How does a binder grip a surface that offers little hydrophobic area to bury? The site on this target, a PKD domain-containing protein from Prevotellaceae, is a stretch of β-strands and loops where acidic, basic and small polar side chains surround a few aromatic rings. Polar groups that give up their water need new partners, so shape and charge must be matched together.

The target sequence, possibly a single domain of the protein, is: MTIDFDFTVAINDIAPGTVSIINKSKGGSQYEWTFEGGIPSTSNQQHPGTITFADGGEHKIHLRVFNGSKYEERTKTLTLQPPIQADF

The starting binder, a nanobody, is: QVQLQESGGGSVQAGGSLRLSCVASGSVSSIIDTDWYRQAPGKQRELVAGILSSGLTLYGDFVKGRFTISRDNAKNTVYLQMDSLKPEDTAVYYCAARRFGRDGYVIAYWGHGTQVTVSS

The predicted pose of the binder on its target:
């Protein structure tokens, strides 16, 4: 069993950000995602799809991948800049 | 810091039920999940059940619908309802709560464990 994932930000690394999750893990049967400051903030799907982060700063993205009662886990950090203020 | 206290262990006959409790205190708002583990003598510790901060749950394969994890946020308590107990469920049961630490780390806090003994 191997654990890995990536994420891509839909526009720029600026809040609010829409993030697509790419699960690269192999050999897993169950998945637990935590998206610190995200909407939704958790998922149990292999492919959680799109997560929205309203605020700037660091957001931890954590995955636990299970194969039976054993698991592997990994955390990565997404950093978003604060929202751009309009000056029109 | 998070402090965990388990209770509800004891001895029952096969087919019986027990309800374990894990009370959390301290910095409880930072917890990302709470799990129950068990360890029998001479065996590796194994995950029994987990509950995410959102309320999503998962179970070890051996549970097969016999156990239910739940949470009461007002009491900062996670429960493990154990039904249809078998002698092979005999173990020390541990509560563990986890939070984010520094980059790439998850910090786990453990209770002291509670003994469950199931006699045939």
């Amino acid at each position: 069993m191997t654990i890995d994932f990536d994420f891509t930000v839909a526009i720029n690394d600026i809040a609010p950000g829409t993030v697509s999750i790419i699960n690269k893990s192999k050999g897993g049967s169950q998945y637990e995602w935590t998206f610190e400051g995200g909407i939704p903030s958790t998922s149990n799907q292999q492919h959680p799809g799109t997560i929205t982060f309203a605020d700037g700063g660091e957001h931890k993205i954590h995955l636990r991948v299970f194969n039976g009662s054993k698991y592997e886990e990994r955390t990565k950090t997404l950093t978003l800049q604060p929202p751009i203020q309009a000056d029109f | 810091q998070v402090q965990l206290q388990e209770s509800g262990g004891g001895s029952v006959q096969a087919g019986g039920s027990l309800r374990l409790s894990c009370v959390a205190s301290g910095s409880v708002s930072s917890i990302i999940d709470t799990d129950w583990y068990r360890q029998a003598p001479g065996k590796q510790r194994e995950l029994v059940a987990g509950i995410l901060s959102s309320g999503l749950t998962l179970y070890g394969d051996f549970v097969k619908g016999r156990f239910t994890i739940s949470r009461d946020n007002a009491k900062n308590t996670v429960y493990l309802q154990m039904d249809s107990l078998k002698p092979e469920d005999t173990a020390v049961y541990y509560c563990a709560a986890r939070r984010f630490g520094r980059d790439g780390y998850v910090i786990a806090y453990w209770g002291h464990g509670t003994q469950v003994t199931v006699s045939s």

Residues are numbered sequentially along each chain, not by an antibody scheme. Every structure and every effect on binding described here is computed by a prediction model, and none is measured. Each trial is compared with the reference, the best design so far. The first reference is the starting nanobody, which the model cannot place confidently on the target.

## Trial 1: L56F and Y105R

Combining L56F in CDR2 with Y105R in CDR3 is predicted to diminish binding. One substitution adds an aromatic ring and the other trades one for a positive charge. Neither design has a reliable pose, so contacts cannot explain the loss.

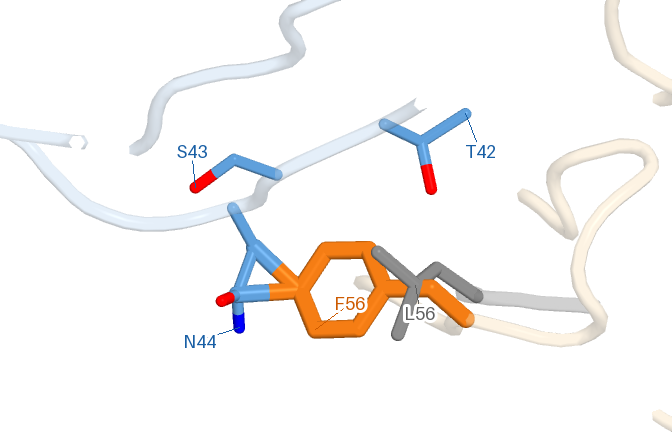
L56F beside target Thr42, Ser43 and Asn44, with the old side chain in gray, the new one in orange and target residues in blue. Throughout, dashed lines are the polar contacts of just the one model drawn; a bond that most other predictions lack is treated as absent in the text.

## Trial 2: L58I and F100M

With L58I in CDR2 and F100M in CDR3, predicted binding is about the same. Both positions stay hydrophobic, though one branches differently and the other loses its ring. The pose remains uncertain, and the reference stands.

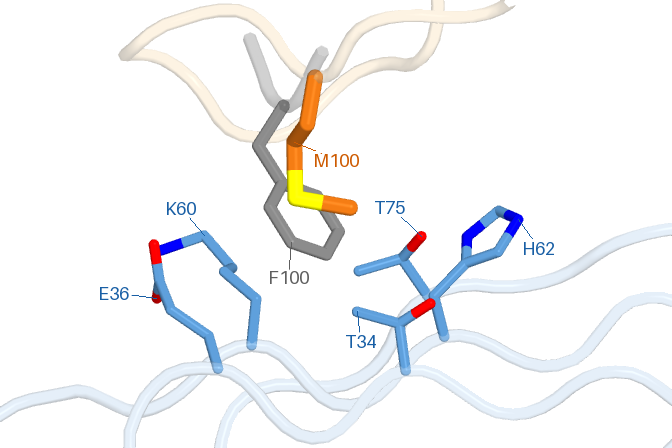
F100M with target Thr34, Glu36, Lys60, His62 and Thr75.

## Trial 3: L56D and F100D

The variant carrying L56D and F100D scores below the reference. Two hydrophobic loop residues become carboxylates, which are costly to bury without a partner. That is a possible cause, but there is no trustworthy pose to check it against.

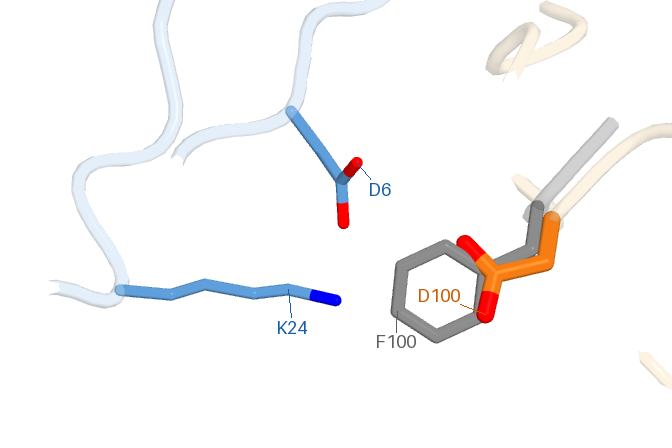
F100D with target Asp6 and Lys24, the old binder laid onto the new pose.

## Trial 4: I32L

I32L, in CDR1, is expected to give a weaker binder. The side chain keeps its size while its branch moves one carbon away from the backbone. With the placement unresolved, why this matters is unclear.

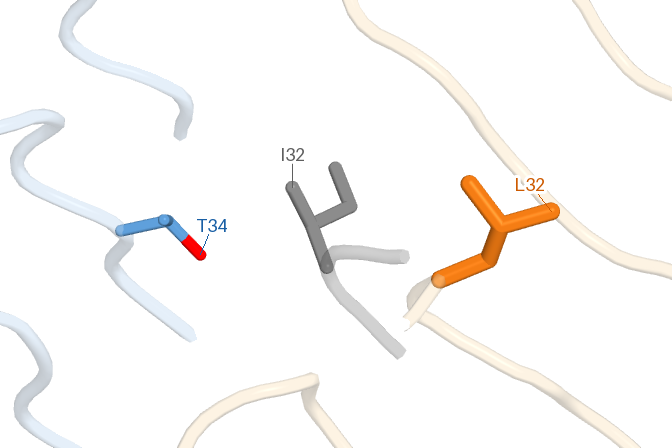
I32L with target Thr34.

## Trial 5: L52Y and G101A

Predicted binding is weaker with L52Y and G101A. The first puts a bulky phenol into CDR2, and the second restricts the CDR3 backbone. Either could be responsible, and no dependable contacts distinguish them.

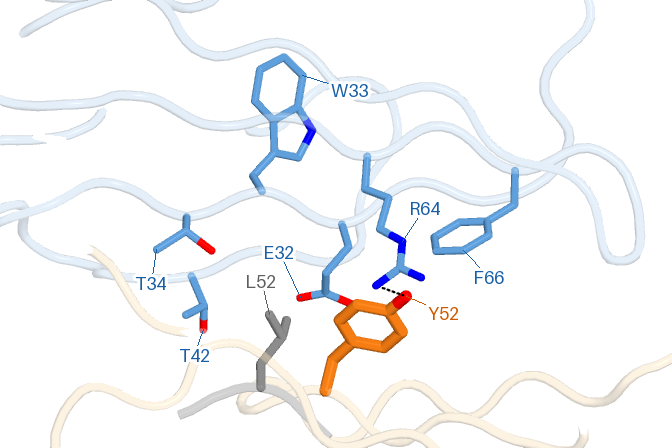
L52Y with target Glu32, Trp33, Thr34, Thr42, Arg64 and Phe66.

## Trial 6: D33S and R98G

A nanobody with D33S and R98G is predicted to bind worse. CDR1 loses a negative charge, while CDR3 loses a positive one and gains flexibility. The model still settles on no clear arrangement.

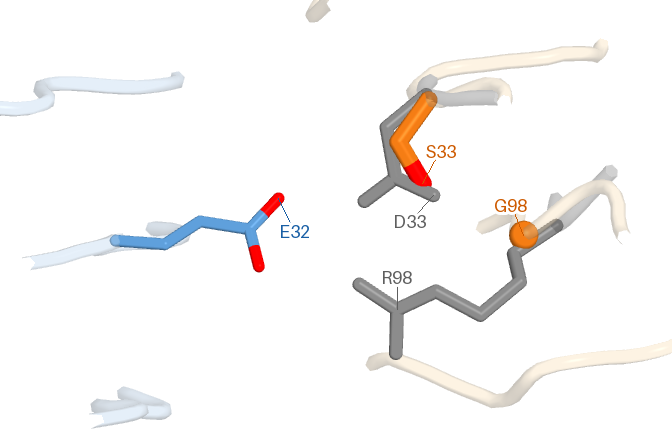
R98G and D33S with target Glu32, the old binder laid onto the new pose.

## Trial 7: D35A and L58F

Together, D35A and L58F score below the reference. They remove a carboxylate from CDR1 and add a ring to CDR2. Making these positions more hydrophobic yields no credible pose, and the cause of the drop is unresolved.

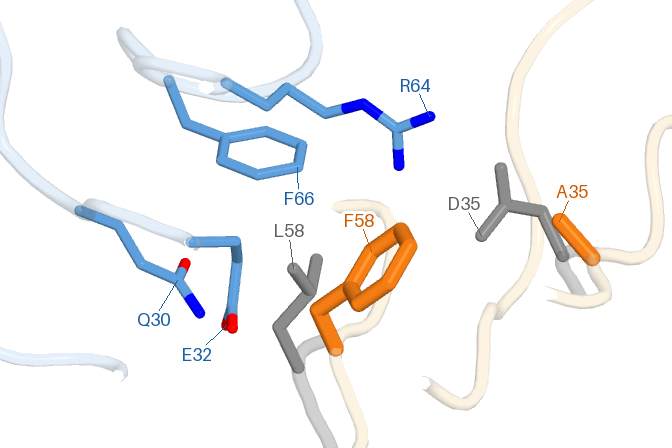
L58F and D35A with target Gln30, Glu32, Arg64 and Phe66.

## Trial 8: S53R

S53R alone is predicted to diminish binding. A small hydroxyl side chain in CDR2 becomes long and positively charged, and no partner can be reliably assigned to either. The starting nanobody remains the reference.

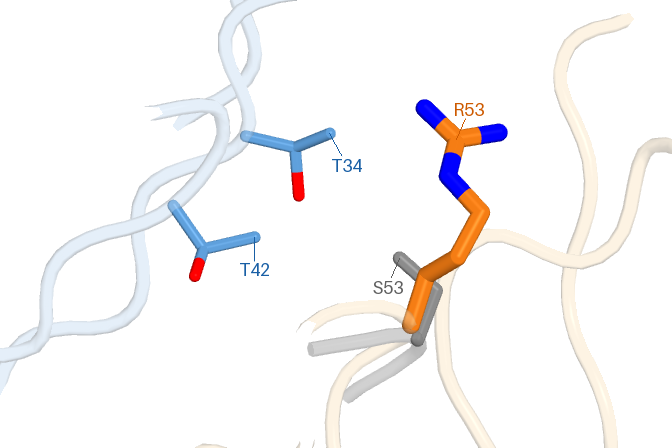
S53R with target Thr34 and Thr42.

## Trial 9: V106A

V106A, in CDR3, is predicted to boost binding and becomes the new reference. A confident pose now appears, with binder Ala106 only grazing target His62 and Glu73. Since the alanine adds so little contact, removing valine's bulk may simply let the loop settle against the strands.

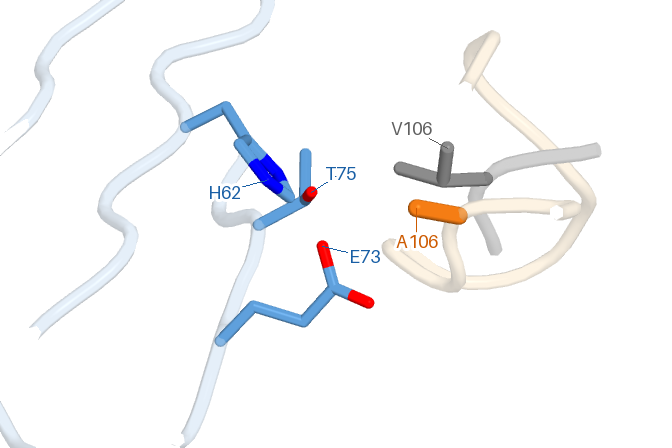
V106A with target His62, Glu73 and Thr75.

## Trial 10: L52H and L58H

With L52H and L58H, both in CDR2, predicted binding is stronger, and both are carried forward. Binder Leu52 lies against target Glu32; His52 keeps that contact, reaches Thr42 and hydrogen-bonds to Thr34. A compact polar ring plausibly suits these neighbours better than a hydrocarbon. Binder Leu58 touches target Gln30, Glu32 and Phe66, whereas His58 retains only Phe66.

The pose also shifts. Binder Asp61 gains a hydrogen bond to target Ser69, and binder Tyr105 replaces Ile32 against target His62. The salt bridge from binder Asp35 to target Arg64 is lost, as is the hydrogen bond from binder Ser54 to target Thr42. Neither histidine can be credited alone.

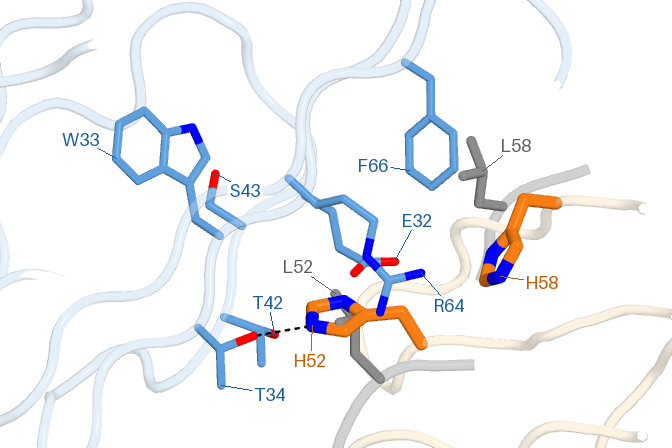
L52H and L58H with target Glu32, Trp33, Thr34, Thr42, Ser43, Arg64 and Phe66.

## Trial 11: H52K

H52K is expected to make a much weaker binder. A lysine might seem a natural partner for target Glu32, yet the model can no longer dock the nanobody with confidence. A flexible chain probably cannot reproduce the histidine's fit against Glu32 and Thr42 along with its hydrogen bond to Thr34.

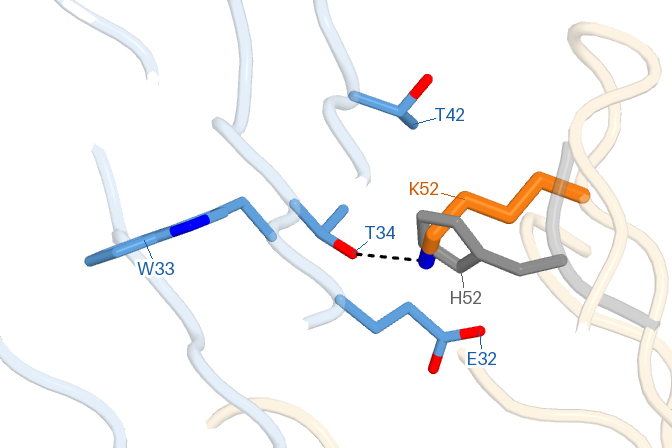
H52K with target Glu32, Trp33, Thr34 and Thr42.

## Trial 12: D33N and S53R

The design with D33N and S53R scores far above the reference and replaces it. Binder Asp33 forms a salt bridge with target Arg64 but sits near the like-charged Glu32. Neutral Asn33 only brushes Glu32, His62 and Arg64, and binder Asp35 regains its bridge to Arg64. This suggests that repulsion is relieved while the arginine keeps a partner.

Binder Ser53 scarcely reaches target Thr42, whereas Arg53 lies against both Thr34 and Thr42. Elsewhere, binder Tyr37 gains a hydrogen bond to target Tyr71, and binder Ile32 takes target His62 back from Tyr105. S53R alone lowers predicted binding in the starting nanobody, so either context matters or D33N carries the gain.

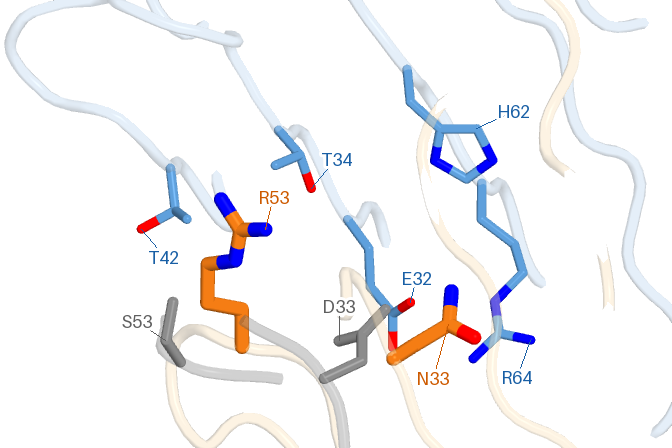
D33N and S53R with target Glu32, Thr34, Thr42, His62 and Arg64.

## Trial 13: N33Q and Y105F

Predicted binding is much weaker with N33Q and Y105F. In the reference, binder Asn33 makes light contact with target Glu32, His62 and Arg64, and binder Tyr105 with target Thr75. Lengthening the amide and removing the hydroxyl leaves no reliable pose, a loss these faint contacts do not explain.

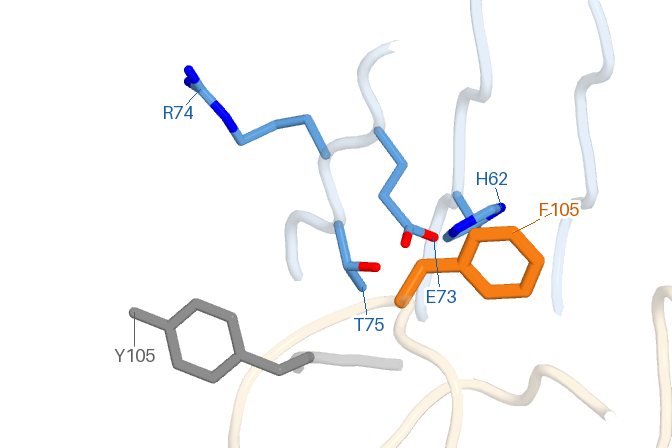
Y105F with target His62, Glu73, Arg74 and Thr75, the variant laid onto the earlier design's pose.

## Trial 14: F100L and G104S

F100L with G104S is predicted to bind far worse, and the pose becomes uncertain. Binder Phe100 spreads across target Thr34, Glu36, Lys60 and His62, while the backbone of binder Gly104 hydrogen-bonds to target Thr75. Leucine may cover that patch poorly, or serine may disturb a backbone shape that glycine allows.

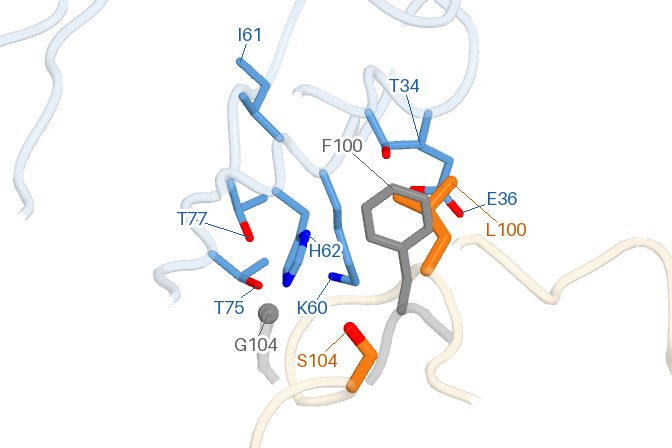
F100L and G104S with target Thr34, Glu36, Lys60, Ile61, His62, Thr75 and Thr77, the variant laid onto the earlier design's pose.

## Trial 15: H52Y and G101A

The pair H52Y and G101A scores far below the reference, with no dependable placement. Tyrosine may be too long to preserve the hydrogen bond from binder His52 to target Thr34. Binder Gly101 hardly meets target Lys60, but an alanine there could strain CDR3.

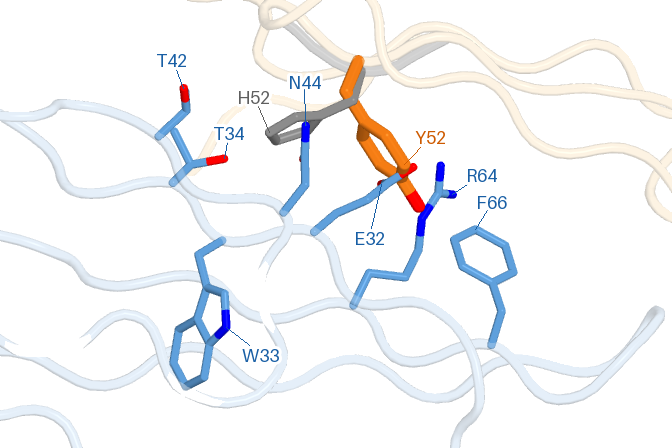
H52Y with target Glu32, Trp33, Thr34, Thr42, Asn44, Arg64 and Phe66, the variant laid onto the earlier design's pose.

## Trial 16: H52Y and L56F

Pairing H52Y with L56F is also predicted to diminish binding sharply. The reference's contacts, including binder Leu56 against target Gln30 and Asn44, give way to an uncertain pose. Every variant with Tyr52 has scored lower, which casts suspicion on it, although it is never tested alone.

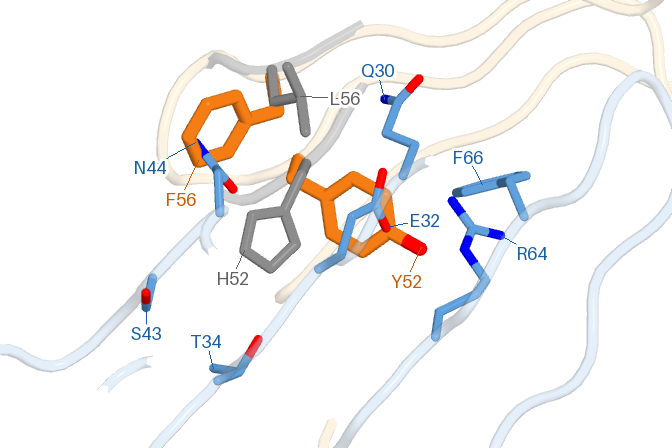
H52Y and L56F with target Gln30, Glu32, Thr34, Ser43, Asn44, Arg64 and Phe66, the variant laid onto the earlier design's pose.

## Trial 17: S54G and L56F

With S54G and L56F, the nanobody is predicted to bind better, and both are kept. Binder Ser54 rests on target Thr42 and hydrogen-bonds to Asn44; Gly54 loses that bond and just skims Thr42. Binder Phe56 gives up leucine's contact with target Gln30 but covers Glu32, Thr42, Ser43 and Asn44. Glycine may make room for the ring, though the two effects are not separated. This result also points toward Tyr52 as the liability in the previous trial.

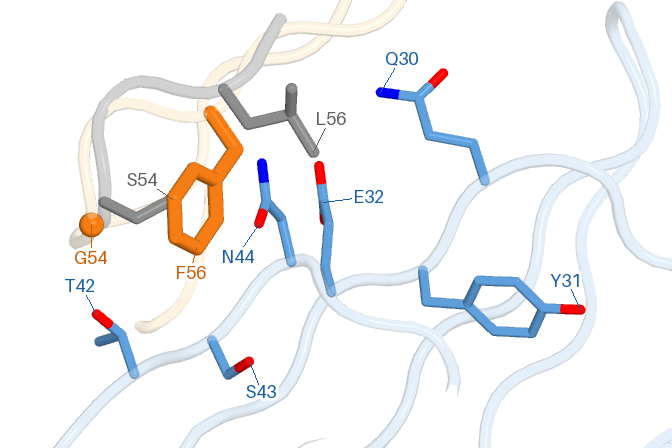
L56F and S54G with target Gln30, Tyr31, Glu32, Thr42, Ser43 and Asn44.

## The final design

The best design overall comes from trial 17: QVQLQESGGGSVQAGGSLRLSCVASGSVSSIINTDWYRQAPGKQRELVAGIHRGGFTHYGDFVKGRFTISRDNAKNTVYLQMDSLKPEDTAVYYCAARRFGRDGYAIAYWGHGTQVTVSS

It carries D33N, L52H, S53R, S54G, L56F, L58H and V106A. Its interface is confidently modelled, and its predicted binding is far stronger than the starting nanobody's.

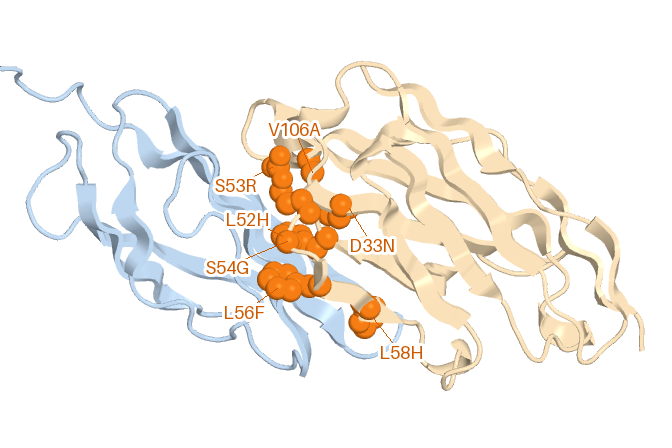
The whole final complex, with the target in pale blue, the binder in pale orange and side chains that differ from the start as orange spheres.

## What this target wants from a binder

The predictions favor rings laid across polar surface, supported by well-placed hydrogen bonds. In CDR2, that means histidine at 52 bonding to target Thr34, and phenylalanine at 56, alongside Gly54, covering Glu32 and the Thr42–Asn44 loop. Binder Arg53 rests on target Thr42, and binder His58 on target Phe66.

In CDR1, they favor a hydrophobic Ile32 against target Thr34 and His62, a short neutral amide at 33, and an acid at 35 to pair with target Arg64. In CDR3, they favor a broad ring at 100 spanning target Thr34, Glu36 and Lys60–His62, glycine at 104 for a backbone hydrogen bond with Thr75, and a small side chain at 106. The framework also takes part: binder Leu47 lies on target Phe66 and Tyr71, and binder Asp61 hydrogen-bonds to target Ser69. Binder Tyr37 and CDR3's Arg98 both hydrogen-bond to target Tyr71, although Arg98 sits near the like-charged Arg64.

The predictions argue against lysine at 52 and, less directly, against tyrosine there, an acid at 33 beside target Glu32, or side chains on the glycines at 101 and 104. Most of these preferences come from paired substitutions, so they are best supported in the combinations tested.